Designing a minibinder for a cyanobacterial ParB/Spo0J domain

How does a small protein hold a surface where charged, polar and greasy side chains lie side by side? Burying a charge or a polar group costs it water, which a partner must repay, while hydrocarbon needs a close fit. This is the problem posed by a largely helical site on a ParB/Spo0J HTH domain-containing protein from Cyanophyceae.

The target: MSWESFVSSRLPLLNLPDEVIEALRQGQIEYTKAQAIARLKDTQARQALLFEAIQENLSLKEILERIRLQRKPQEKPQSLKTLFKETSNRLQKAKFWDNPEKQQVLEKLLKQMEALLAEE

The starting binder, 70 residues long, which meets it with two helices: SPEDAPLPGESPAEIRLKRLKNAFNRDYAKMTAAEARLDASSDGRERRRLQAALRTLERRLRASDRAIDQ

Modelled complex:
Amino acid sequence: MSWESFVSSRLPLLNLPDEVIEALRQGQIEYTKAQAIARLKDTQARQALLFEAIQENLSLKEILERIRLQRKPQEKPQSLKTLFKETSNRLQKAKFWDNPEKQQVLEKLLKQMEALLAEE
Amino acid sequence: SPEDAPLPGESPAEIRLKRLKNAFNRDYAKMTAAEARLDASSDGRERRRLQAALRTLERRLRASDRAIDQ
């Protein structure tokens, strides 16, 4: 059984990118590090991290940290429905219902929401 | 797991290394699956559970890696 056949038949999630396979074949990077780097979906980021890992002899810990930073820059907003539910719960618990100024702001917002609901 | 079974002619050291690599691969597959679910999820509670699972899997991957280097 060839190395390529072993990899593709043993683990369905081991469809390694070609550049990672080549670095592994050449002995430039260890098995666990190659597996971790292959996790990056962004081809440019994956190739850059692979190059850095080889040149700087990065540990697996350092590689996983780099990968985590690549995923972080955009916290996806919660769904609008979830945001509304959480905000409504906070409003019900808040004591601002006794504040006339905040009541006026909230009334404007509620009227705007009612206008959206009336659209056809 | 069938992939962890000893084969004829394998030394105890070879069997241990094979099992460590297989354990790493299984945890890697779980991490990839959890990441895919996280990308598809909009439920805040589910996202928090998946993020916690990803932290645990990262720790296990690093432990397996250290053991393989031994």
């Amino acid at each position: 059984m060839s190395w390529e056949s072993f990899v593709s038949s043993r683990l369905p999630l081991l469809n390694l990118p070609d550049e990672v396979i080549e670095a592994l074949r050449q002995g430039q990077i260890e098995y666990t590090k190659a597996q971790a780097i292959a996790r990056l979906k962004d081809t440019q980021a994956r190739q850059a991290l692979l190059f850095e890992a080889i040149q700087e002899n990065l540990s697996l810990k350092e590689i996983l940290e780099r990968i985590r930073l690549q995923r972080k820059p955009q916290e996806k907003p919660q769904s609008l429905k979830t945001l509304f539910k959480e905000t409504s719960n906070r409003l019900q618990k808040a004591k601002f219902w006794d504040n006339p100024e905040k009541q006026q702001v909230l009334e404007k917002l509620l009227k705007q929401m009612e206008a959206l609901l009336a659209e056809e | 797991s069938p992939e962890d079974a000893p084969l004829p002619g394998e030394s105890p050291a070879e069997i241990r290394l094979k099992r460590l690599k297989n354990a790493f691969n299984r945890d890697y597959a779980k991490m990839t699956a959890a990441e895919a679910r996280l990308d598809a999820s909009s439920d805040g509670r589910e996202r928090r559970r998946l993020q916690a699972a990803l932290r645990t899997l990262e720790r296990r991957l690093r432990a397996s890696d250290r053991a393989i280097d031994q």

Every structure and effect on binding here is a computed estimate, and none has been measured. Each trial alters the working design, the best so far, and is judged against it.

1. Does D39Y make the association less stable? Yes, it is predicted to. The binder's Asp39, on the first helix, forms a salt bridge with target Arg71. Tyrosine has no charge to offer, which may be why the variant finds no reliable placement.

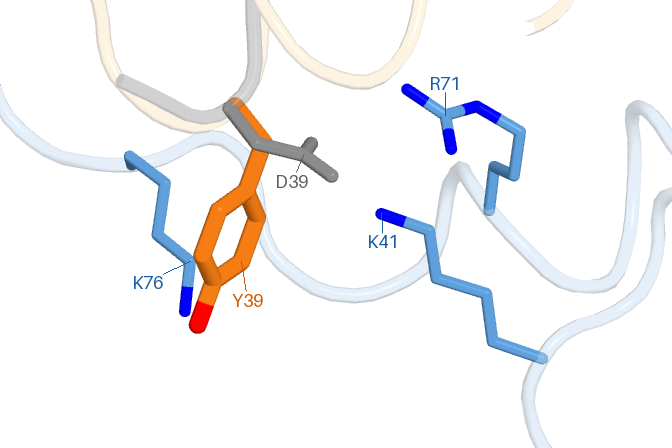
D39Y overlaid on the earlier pose, with the old side chain gray, the new one orange, and target Lys41, Arg71 and Lys76 blue. These views use one predicted model apiece and draw its polar contacts as dashes; the text follows the consensus of the predictions, so the two can differ.

2. With Y28L and L61K, does the binder become less sticky? Yes, less sticky in the prediction. On its first helix, Tyr28 hydrogen-bonds to the backbone of target Gln35 and Arg39; on its second, Leu61 grazes target Leu60. The variant has no dependable pose, and we cannot divide the blame between the substitutions.

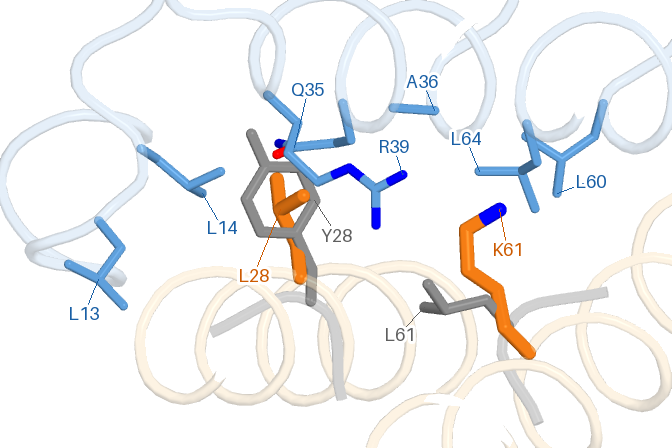
Y28L and L61K overlaid on the earlier pose, with target Gln35, Arg39, Leu60 and Leu64.

3. Compared with the working design, does E35A improve binding? No, computed binding declines. The binder's Glu35, on the first helix, lies against target Arg39 and Arg71 and pairs its charge with the former. Alanine offers neither reach nor charge, plausibly explaining why the docking becomes uncertain.

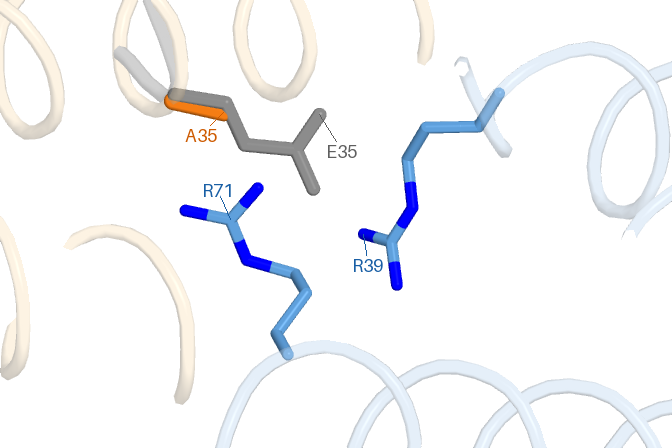
E35A overlaid on the earlier pose, with target Arg39 and Arg71.

4. What consequence does D39W have for binding? Predicted binding becomes weaker, and no clear pose emerges. Like tyrosine, tryptophan cannot replace the salt bridge to target Arg71. Both rings add bulk as they remove charge, so either effect could be responsible.

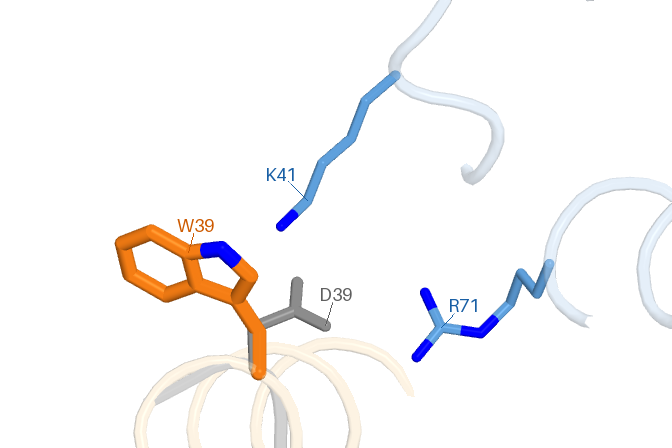
D39W overlaid on the earlier pose, with target Lys41 and Arg71.

5. Would L38D hurt the binder's grip? Yes, it is expected to weaken it. The binder's Leu38 has no lasting contact with the target, so contacts do not explain why the pose becomes unreliable. Aspartate is a poor helix former and might unsettle the first helix.

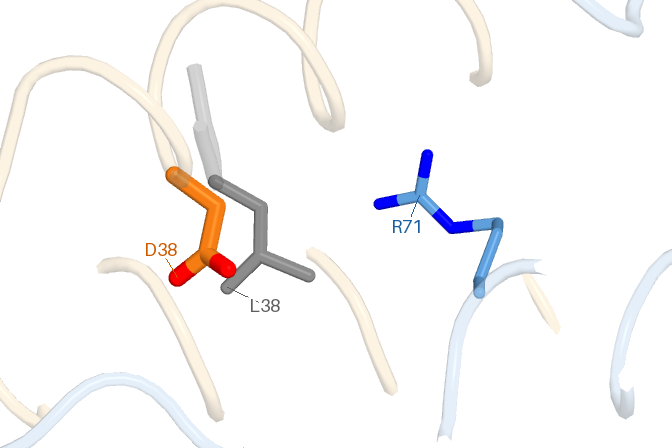
L38D overlaid on the earlier pose, with target Arg71.

6. Does D65S make the association less stable? No, modelled stability is about the same. The binder's Asp65, on the second helix, hydrogen-bonds to target Thr32 and rests against it and target Leu60. Serine keeps only the Thr32 contacts. As the pose shifts, target Gln35 trades binder Tyr28 for binder Asn25 as a partner, and binder Ile68 meets target Thr32. These changes may cancel out, and Asp65 stays.

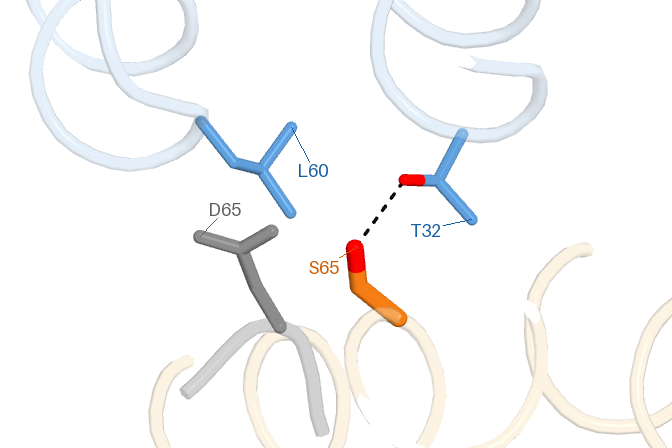
D65S with target Thr32 and Leu60.

7. With D65L, does the binder become less sticky? Yes, by prediction, and its placement becomes doubtful. Aspartate and serine can both hydrogen-bond to target Thr32, whereas leucine cannot, suggesting that this position needs a small polar group.

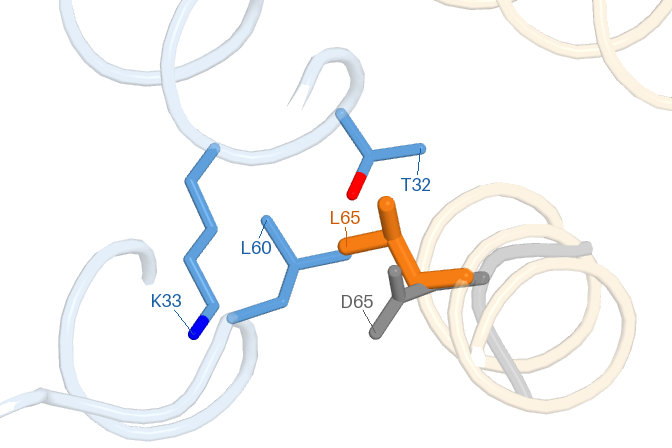
D65L overlaid on the earlier pose, with target Thr32, Lys33 and Leu60.

8. Can you tell me whether R62L improves on the working design? Yes, predicted binding improves. The binder's Arg62, on the second helix, touches target Leu64 but brings its positive charge close to target Lys61. In a shifted pose, leucine nestles against target Leu60 and Lys61, although binder Asn25 stops leaning on target Tyr31. Exchanging repulsion for nonpolar contact probably accounts for the gain: remember that much of a lysine is hydrocarbon. R62L is carried forward.

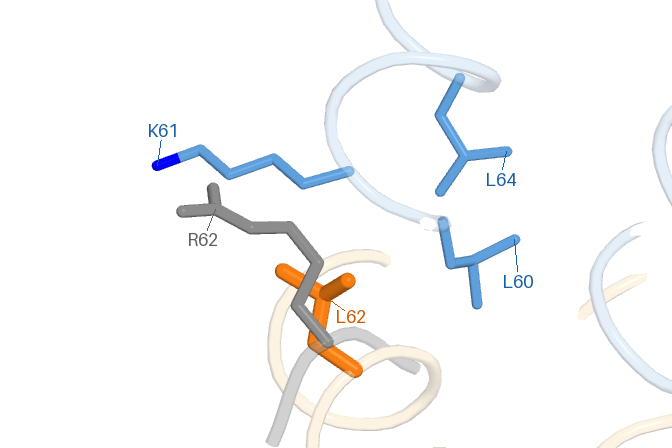
R62L with target Leu60, Lys61 and Leu64.

9. What does L17F do to binding? Essentially nothing, as computed. The binder's Leu17, on the first helix, has no regular target partner, while phenylalanine reaches target Trp3 as the pose adjusts. An added contact need not bring a net gain, and we keep leucine.

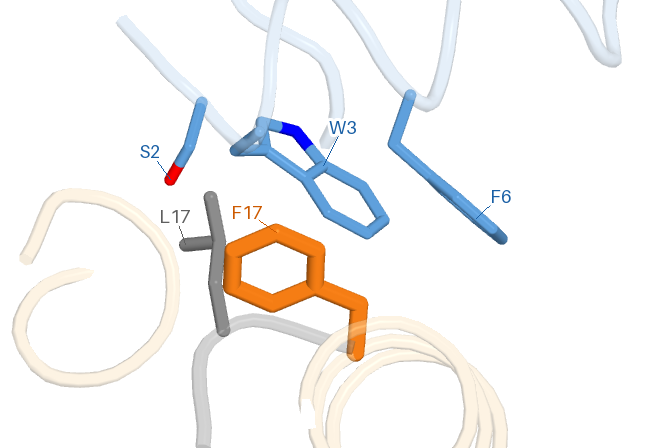
L17F with target Ser2, Trp3 and Phe6.

10. Would N25Q with D69N hurt the binder's grip? No, the pair is predicted to improve it. The pose shifts, and on the first helix Gln25 retains asparagine's hydrogen bond to target Tyr31 while also lying against that residue. On the second helix, where Asp69 has no consistent partner, Asn69 hydrogen-bonds to target Glu30. Longer reach may help at one position, and a neutral amide facing an acid at the other, but their effects are not separated. Both join the working design.

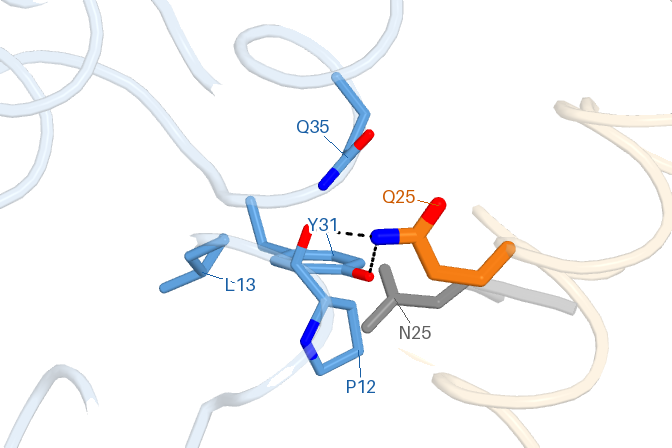
N25Q with target Pro12, Leu13, Tyr31 and Gln35.

11. Does Y28L alone make the association less stable? No, the modelled association becomes far more stable. In the working design, Tyr28 sits against target Gln35 and Arg39 and hydrogen-bonds to the backbone of the former. Leucine gives up the bond but touches both. Elsewhere, binder Thr32 gains a hydrogen bond to target Arg39, and binder Asn69 gains one to target Thr32, while binder Phe24 leaves target Gln35. Perhaps the smaller side chain lets its neighbours settle better. The loss in trial 2 may therefore reflect L61K or the earlier sequence background. Y28L is kept.

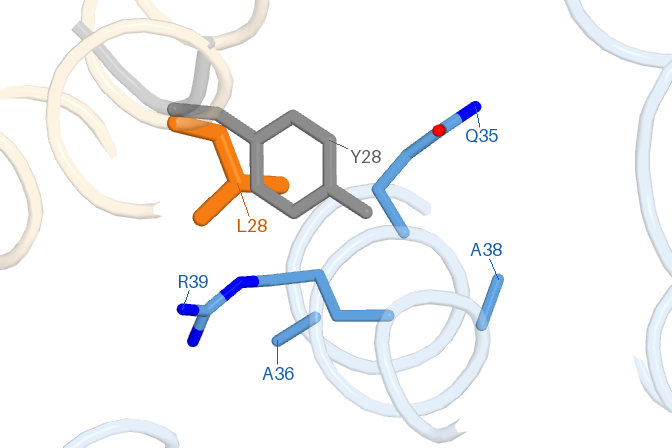
Y28L with target Gln35, Ala36, Ala38 and Arg39.

12. With E35Q, does the binder become less sticky? Yes, far less so in the prediction. Its Glu35 forms a salt bridge with target Arg39 and touches target Arg71; glutamine holds neither. The pose moves, and binder Met31 also loses target Arg39. Since glutamine is nearly the size of glutamate, the missing charge is the likely cause.

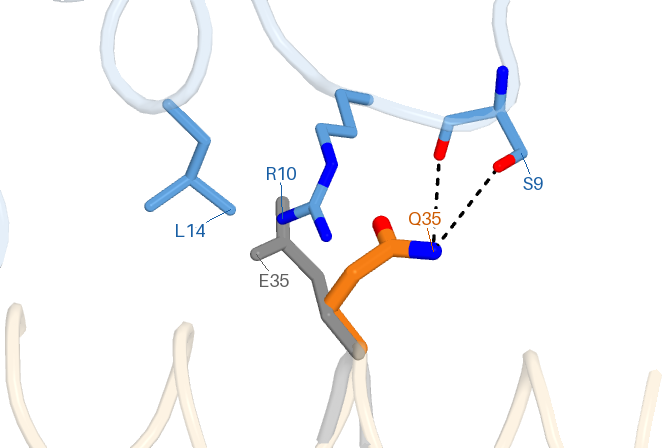
E35Q, with the old binder overlaid on the new pose, near target Ser9, Arg10 and Leu14.

13. Does the A40L version bind better than the working design? No, computed binding is on a par. Neither side chain at this first-helix position makes sustained contact with the target, so the extra hydrocarbon presumably has nothing to cover. Alanine remains.

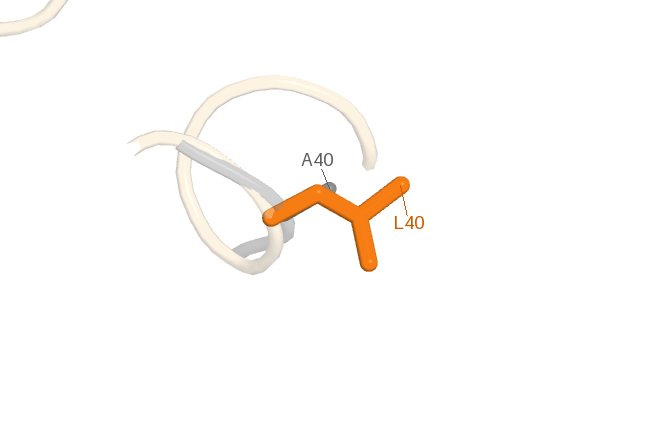
A40L, with the old binder overlaid on the new pose and no target residue near enough to draw.

14. What consequence does Q25E have for binding? Little or none is predicted. The binder's Gln25 hydrogen-bonds to target Tyr31 and Gln35. Glutamate bonds to and rests on Tyr31 alone, while binder Asn69 regains its bond to target Glu30. Asparagine, glutamine and glutamate can all accept a hydrogen bond, which may explain the tolerance here. Glutamine stays.

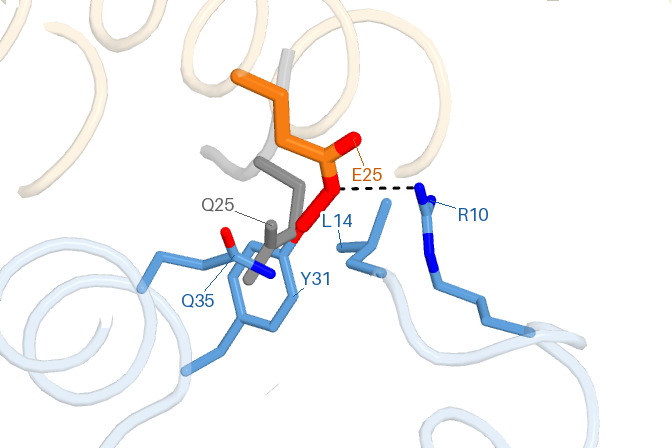
Q25E with target Arg10, Leu14, Tyr31 and Gln35.

15. Would L61R with D65Y hurt the binder's grip? Yes, the expected grip is much weaker, with no trustworthy pose. The binder's Leu61 only brushes target Leu60 and Leu64, while its Asp65 hydrogen-bonds to target Thr32 despite the like charge of target Glu30 nearby. Tyrosine may be too large, and arginine may sit badly beside leucines; either could do the damage.

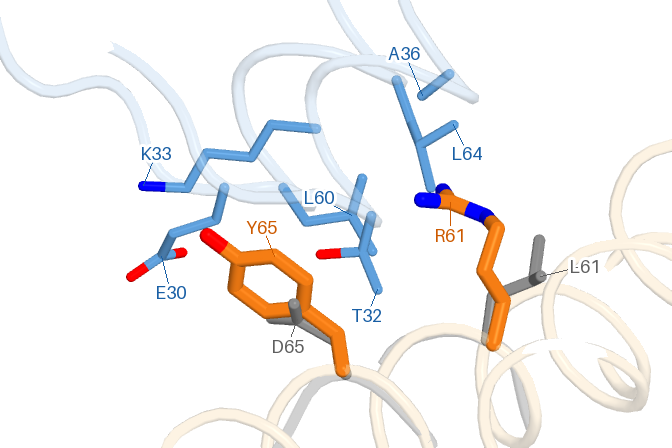
L61R and D65Y overlaid on the earlier pose, with target Glu30, Thr32, Leu60 and Leu64.

16. Do M31Y and L38Q make the association less stable? No, predicted stability is much the same. In a shifted pose, tyrosine on the first helix takes over methionine's contact with target Arg39, and binder position 38 still has no steady partner. Glutamine suits a helix better than aspartate does, consistent with our reading of trial 5. Neither substitution is kept.

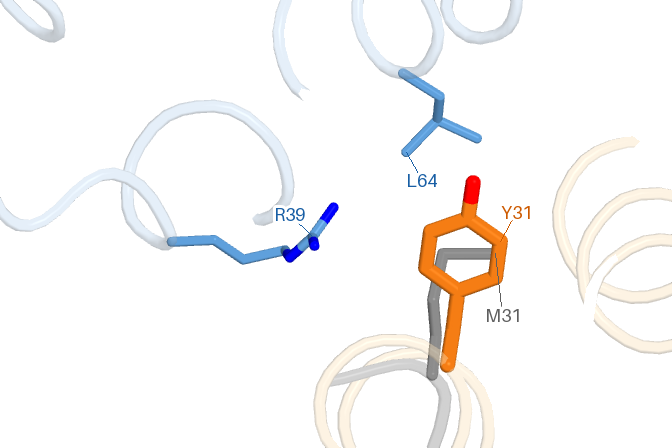
M31Y with target Arg39 and Leu64.

17. With E3L and E35Y, does the binder become less sticky? Yes, a great deal less, as modelled, and it has no convincing placement. Its Glu3 lies in a loop without lasting target contact, whereas its Glu35 pairs with target Arg39. The other losses at position 35 make E35Y the likelier cause, though this trial does not isolate it.

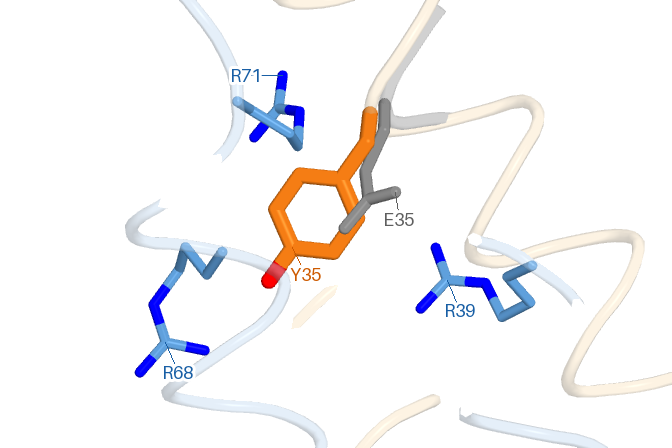
E35Y overlaid on the earlier pose, with target Arg39, Arg68 and Arg71.

18. Compared with the working design, do L28R and D65A improve binding? No, predicted binding declines. The binder adopts a different pose. Where its Leu28 lies on target Gln35 and Arg39, arginine instead forms salt bridges with target Asp18 and Glu22 and touches target Ile21. Its Ala65 lacks the bond to target Thr32 and merely skims target Leu24. The new salt bridges apparently do not repay what the two substitutions give up.

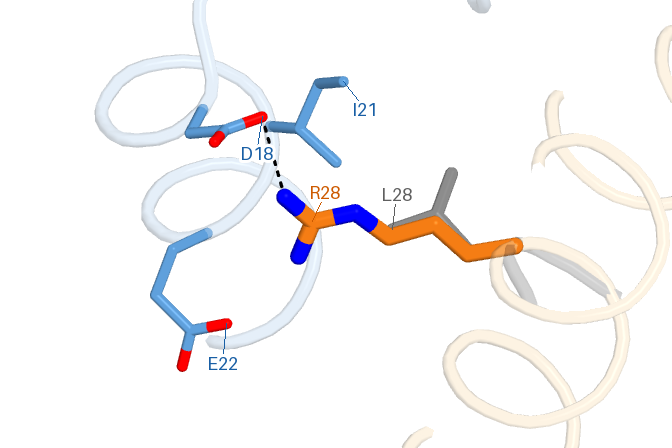
L28R, with the old binder overlaid on the new pose, near target Asp18, Ile21 and Glu22.

The highest-ranked variant is that of trial 11, which carries N25Q, Y28L, R62L and D69N. It is predicted to bind far better than the start, with a confidently modelled interface.

Its sequence: SPEDAPLPGESPAEIRLKRLKNAFQRDLAKMTAAEARLDASSDGRERRRLQAALRTLERRLLASDRAINQ

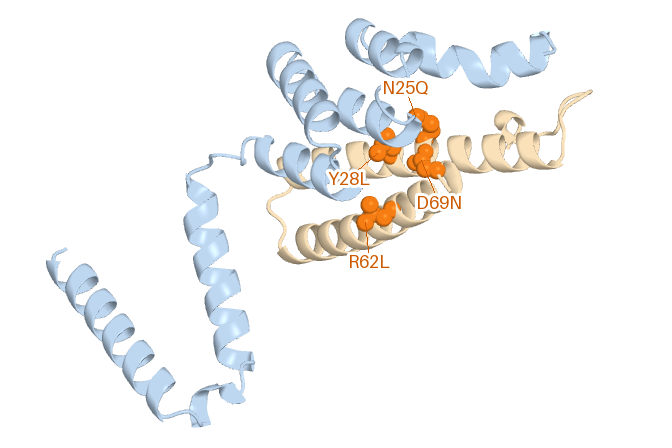
The whole final complex, with the target pale blue, the binder pale orange, and side chains that differ from the start as orange spheres.

So what does this target want from a binder? On the first helix, the predictions favor acids at positions 35 and 39, facing target Arg39 and Arg71, leucine at 28 against target Gln35 and Arg39, and a hydrogen-bonding side chain at 25 for target Tyr31. The binder's Lys21, Phe24, Met31 and Thr32 fill out that face. On the second helix, they favor leucine at 62 against target Leu60 and Lys61, and a small polar residue at 65 for target Thr32. A neutral amide at 69 appears to suit target Glu30 and Thr32, though it is never tested alone. They disfavor removing either of the two first-helix acids, placing a positive charge beside target Lys61, putting a greasy or bulky residue at binder position 65, and introducing aspartate at binder position 38.